# Editing a nanobody against a bacterial dehydratase

A tryptophan on a helix is the landmark of this site on the target, a putative bacterial pterin-4-alpha-carbinolamine dehydratase. The site also takes in the preceding loop and the chain's C-terminal end.

Target sequence: MSIIEAGLAVADLEGWVPAEDGKSISKSFEFEDFKQAWAFMSACADKAEEMDHHPNWSNVYNVVDVALMTHDAGGVTEKDMKLARYMNEVSG

Starting nanobody: QVQLVESGGGLVQAGGSLRLSCAASGFTISNYAMAWFRRAPGKEREFVAAILPGTDSEYYTDSVKGRFTISRDHAKNTVSLQMNSLRPEDTAVYYCARKRGIKNPRDESTYDYWGQGTRVTVSA

Every structure and binding change here is computed, not measured. Edits are made to the binder, and each candidate is compared with the template, the best design so far. Residues are numbered sequentially along each chain, not by an antibody scheme.

1. Q: Binder Leu52, in CDR2, rests against target Ala39. What does L52R do?
A: Predicted binding is far weaker, and no reliable pose emerges. A long, charged side chain probably fits poorly against alanine's methyl group.

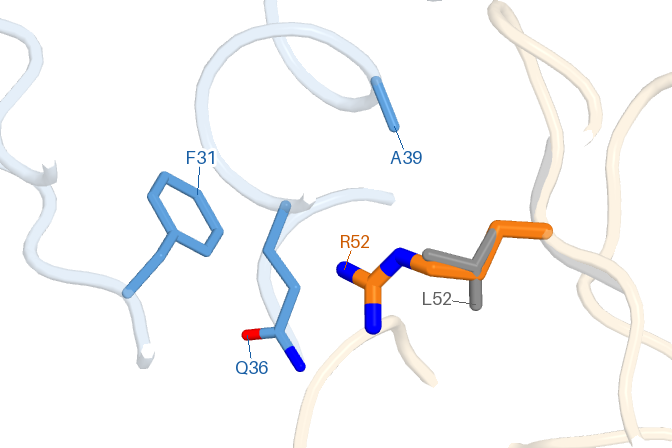
L52R laid onto the template's pose near target Phe31, Gln36 and Ala39, with the old side chain gray, the new one orange and target residues blue. These views use one predicted model apiece and draw its polar contacts as dashes; the text goes by what most predictions agree on, which may be fewer bonds.

2. Q: Binder Tyr59 in CDR2 lies against target Lys35, while Pro105 in CDR3 grazes target Gln36. How do Y59L and P105N fare together?
A: The candidate ranks lower. Neither new residue holds a contact, and binder Ser57 also loses Lys35. Removing the aromatic ring may be responsible, but so may freeing the proline's backbone.

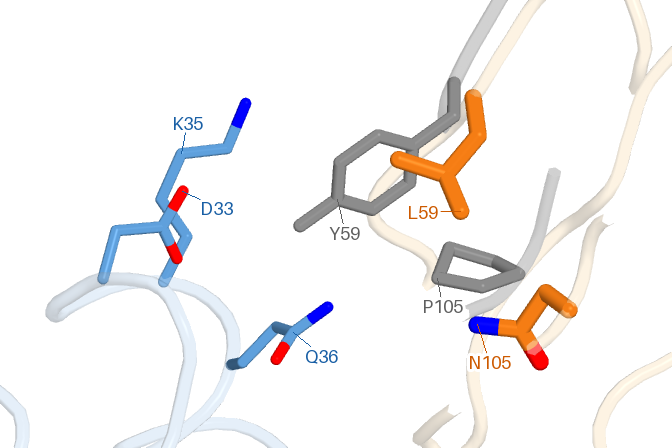
Y59L and P105N with target Asp33, Lys35 and Gln36.

3. Q: Gly54 in CDR2 only brushes target Ala39, Ser42 and Ala43. What follows from G54V?
A: Computed binding goes up, and this becomes the template. Val54 sits against Ser42 and Ala43, probably filling space that glycine leaves empty. Elsewhere, binder Leu52 reaches target Gln36, binder Tyr59 hydrogen-bonds to target Asp33, and binder Arg106 forms a salt bridge with target Glu32.

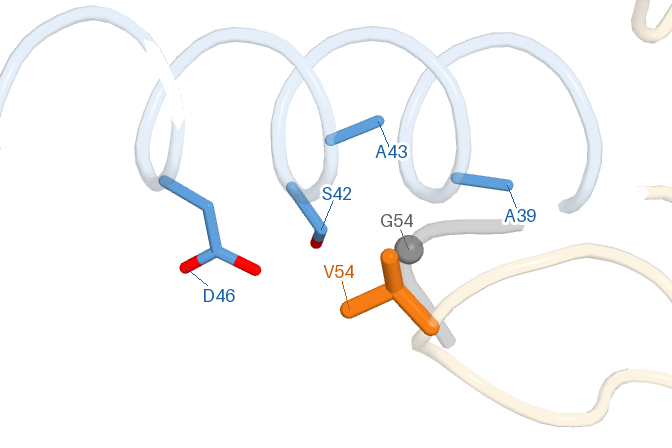
G54V with target Ala39, Ser42, Ala43 and Asp46.

4. Q: Binder Leu52 touches target Gln36 and Ala39, and binder Val54 covers target Ser42 and Ala43. What happens with L52F and V54I?
A: The pair ranks far lower, with no dependable pose. Both edits add bulk, so crowding against the helix is plausible, though neither is tested alone.

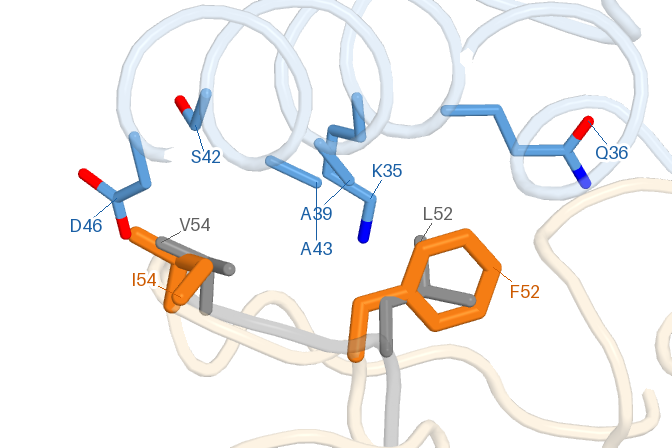
L52F and V54I with target Lys35, Gln36, Ala39, Ser42, Ala43 and Asp46.

5. Q: Asn104 in CDR3 skims target Glu32. Does N104R change anything?
A: Predicted binding is about the same, and the template stays. Despite its complementary charge, the arginine finds no lasting partner, and binder Tyr59 slips off target Lys35.

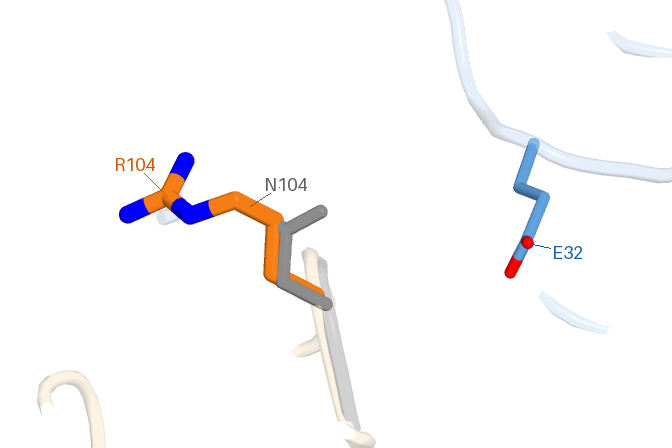
N104R with target Glu32.

6. Q: Target Glu32 lightly touches binder Asn104 and forms a salt bridge with binder Arg106. What do N104F and R106K do?
A: Computed binding holds about level, so neither is kept. Phe104 leans on Glu32, Lys106 has no stable contact, and binder Ile102 loses target Phe31. These changes may cancel, or each may matter little.

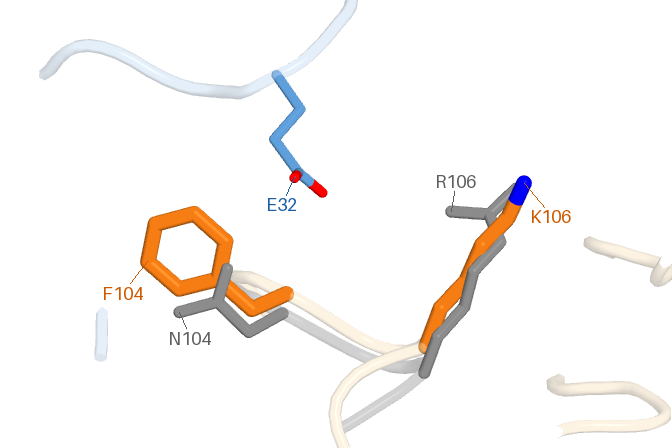
N104F and R106K with target Glu32.

7. Q: What about N104F alone, replacing the asparagine that grazes target Glu32?
A: The rank is essentially unchanged, and Asn104 stays. The ring meets Glu32 while binder Arg106 loses its salt bridge, suggesting that the choice of partner for this glutamate matters little.

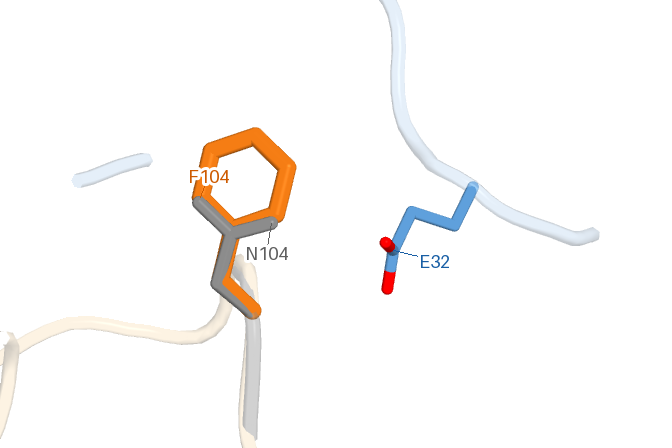
N104F with target Glu32.

8. Q: Thr55 in CDR2 nestles against target Trp38 and Ala39. How does T55Y fare?
A: The modelled interaction gets much weaker. Tyr55 touches and hydrogen-bonds to Trp38, but both it and binder Leu52 lack the Ala39 contact. Binder Val54 shifts from target Ala43 to Ala39, and binder Glu58 loses its backbone hydrogen bond to target Lys35. The large ring seems to displace the loop.

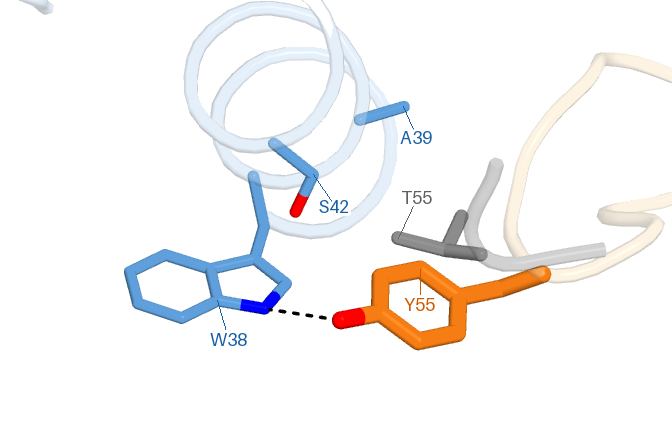
T55Y with target Trp38, Ala39 and Ser42.

9. Q: Binder Thr55 contacts target Trp38 and Ala39, and Arg100 in CDR3 forms a salt bridge with target Glu89. What comes of T55G with R100K?
A: Computed binding goes down sharply. Lys100 keeps the bridge, but Gly55 holds no contact, binder Leu52 leaves Ala39, and binder Glu58 and Tyr59 lose target Lys35. Losing threonine is the likelier cause, although the edits are not separated.

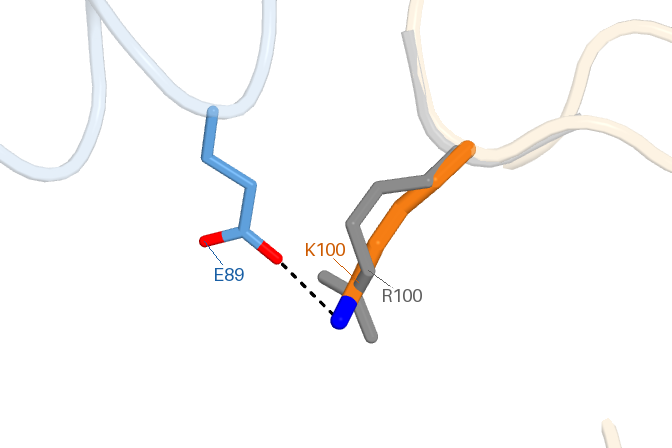
R100K with target Glu89.

10. Q: Ile102 in CDR3 sits among target Phe31, Gln36, Ala39, Phe40 and Val90, with backbone hydrogen bonds to target Val90 and Gly92. What does I102V do?
A: Predicted binding is stronger, and the edit joins the template. Val102 keeps those bonds and all the packing except that on Val90. Binder Leu52 gains target Lys35, while binder Arg106 loses its salt bridge. The smaller branched side chain may seat more comfortably in this largely nonpolar pocket.

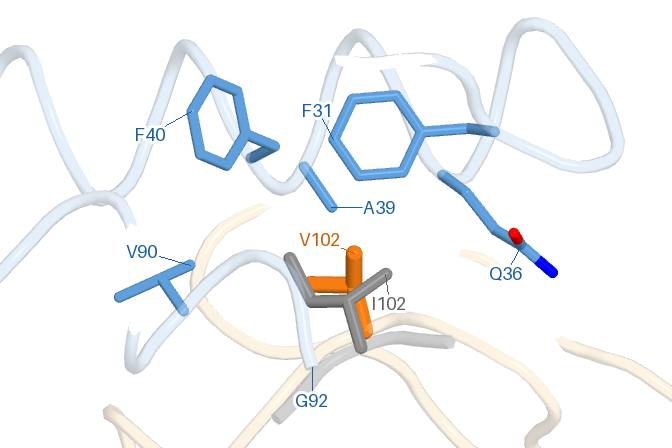
I102V with target Phe31, Gln36, Ala39, Phe40, Val90 and Gly92.

11. Q: Lys99 in CDR3 hydrogen-bonds to the backbone of target Gly92. What is the effect of K99I?
A: The candidate ranks far lower and cannot be placed with confidence. Isoleucine's side chain cannot donate that bond, which probably helps anchor the target's C-terminus.

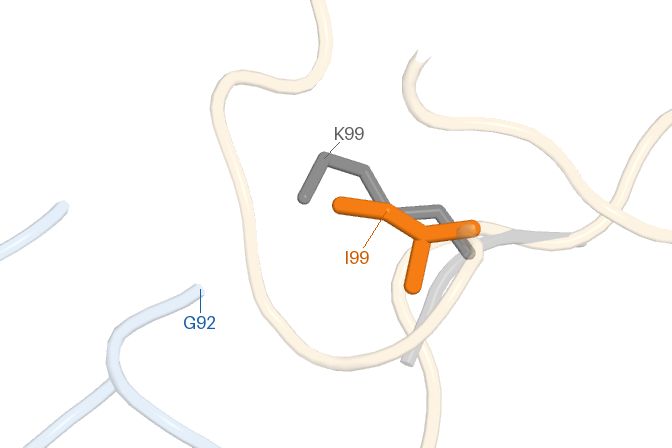
K99I laid onto the template's pose near target Gly92.

12. Q: Ser30 in CDR1 has no regular partner. Lys103 in CDR3 lies against target Phe31, Ser91 and Gly92 and hydrogen-bonds to the backbones of target Glu30 and Gly92. How do S30R and K103R fare?
A: The modelled interaction gets stronger, and both enter the template. Arg30 forms a salt bridge with target Asp46, while Arg103 keeps lysine's contacts and adds a hydrogen bond to Ser91's backbone. Either edit, or both, could explain the gain.

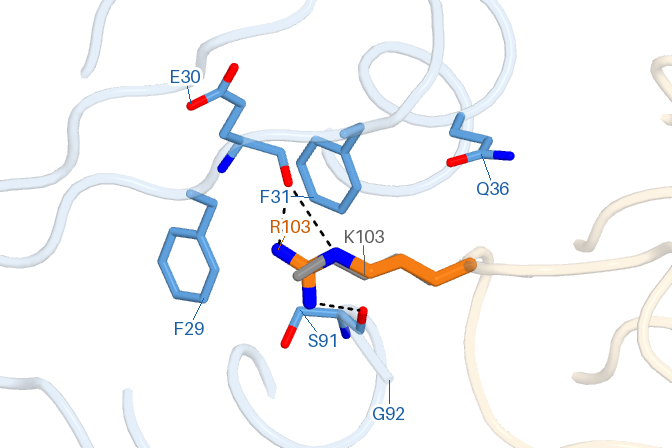
K103R with target Phe29, Glu30, Phe31, Gln36, Ser91 and Gly92.

13. Q: Gly101 in CDR3 passes lightly over target Glu89, Val90 and Gly92. What does G101R bring?
A: Predicted binding is much weaker. Arg101 touches Gly92, but binder Lys99 and Val102 lose their hydrogen bonds to it, and Val102 leaves target Gln36. Glycine's size or flexibility probably lets this loop approach closely.

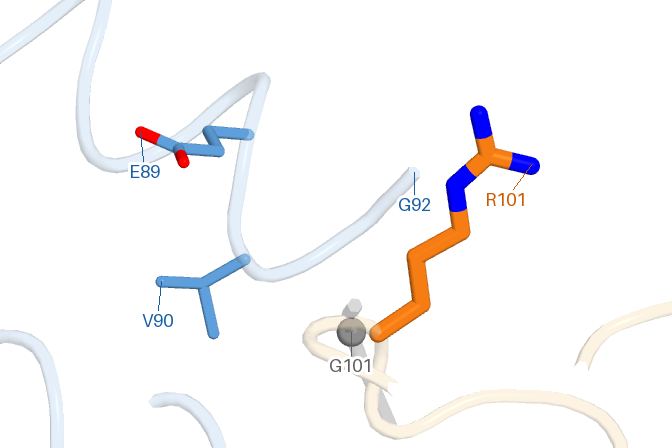
G101R with target Glu89, Val90 and Gly92.

14. Q: Binder Thr55 meets target Trp38 and Ala39, and binder Val102 occupies the pocket by target Phe31 and Phe40. What happens with T55N and V102A?
A: Computed binding goes far down, leaving no trustworthy pose. Alanine may underfill the pocket and asparagine may suit the helix poorly, but their shares are unknown.

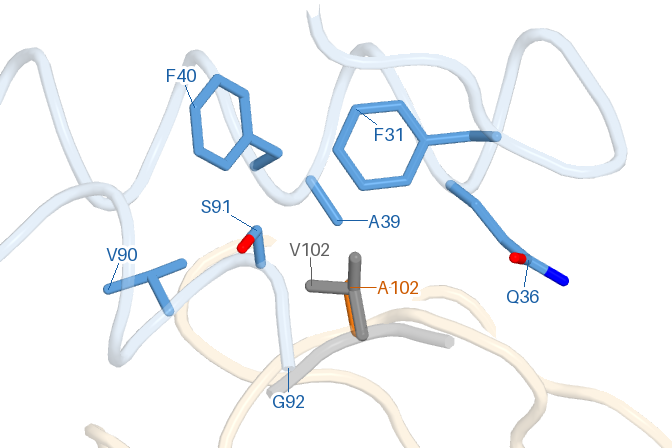
V102A with target Phe31, Gln36, Ala39, Phe40, Val90, Ser91 and Gly92.

15. Q: Ser57 in CDR2 rests on target Lys35. Where does S57I rank?
A: It ranks much lower. Ile57 still touches Lys35, and binder Val54 gains target Asp46. However, binder Leu52 loses target Lys35 and Gln36, and binder Glu58 loses its backbone hydrogen bond. The added bulk likely shifts CDR2.

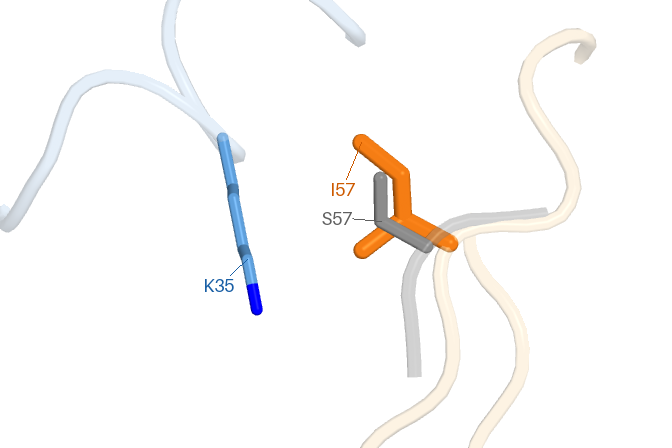
S57I with target Lys35.

16. Q: With binder Thr55 lying against target Trp38 and Ala39, what does T55L do?
A: The modelled interaction gets far weaker. Leu55 keeps Trp38 but trades Ala39 for target Ser42. Binder Leu52 loses target Lys35, though binder Arg106 regains its bridge to target Glu32. Leucine apparently cannot reproduce threonine's compact fit.

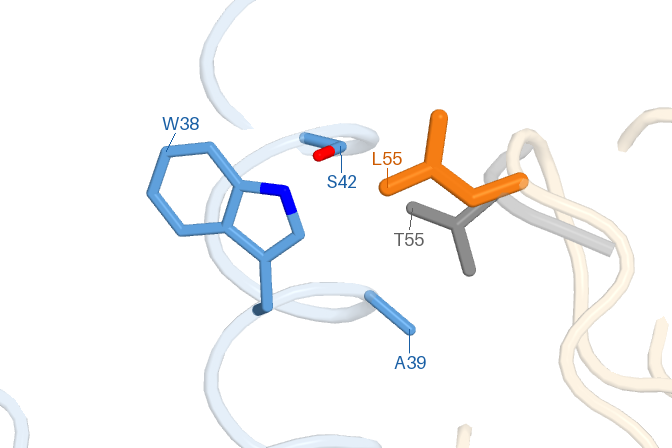
T55L with target Trp38, Ala39 and Ser42.

The best design is candidate 12, which carries S30R, G54V, I102V and K103R. It ranks far higher than the start, and its interface is predicted with confidence.

Final sequence: QVQLVESGGGLVQAGGSLRLSCAASGFTIRNYAMAWFRRAPGKEREFVAAILPVTDSEYYTDSVKGRFTISRDHAKNTVSLQMNSLRPEDTAVYYCARKRGVRNPRDESTYDYWGQGTRVTVSA

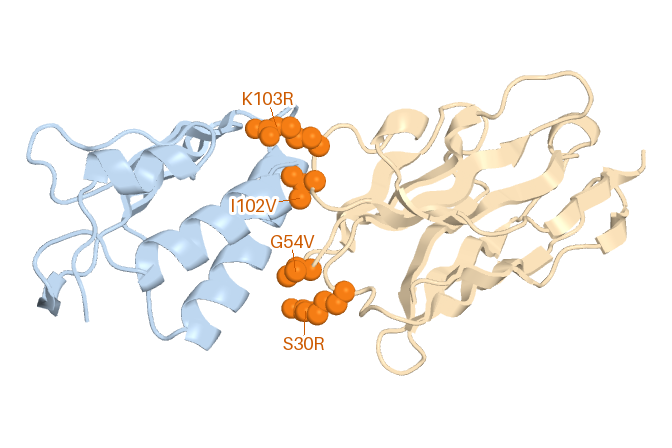
The final complex, with the target pale blue, the binder pale orange and side chains that differ from the start as orange spheres.

Along the target's Trp38 helix, the predictions favor a closely fitted CDR2: leucine at 52, valine at 54, threonine at 55 and a small serine at 57. Binder Glu58 and Tyr59 hold target Lys35, with the tyrosine also bonding to target Asp33.

In CDR3, they favor valine at 102 for the nonpolar pocket, glycine at 101, and a lysine donor at 99 for the target's C-terminus, while a positive charge at 100 pairs with target Glu89. Binder arginines at 30 and 103 are favored as a pair, reaching target Asp46 and the target's backbone respectively. Edits near target Glu32 offer little. The predictions argue against extra bulk at binder positions 52, 55, 57 and 101, and against any new contact that costs the hydrogen bonds to target Gly92.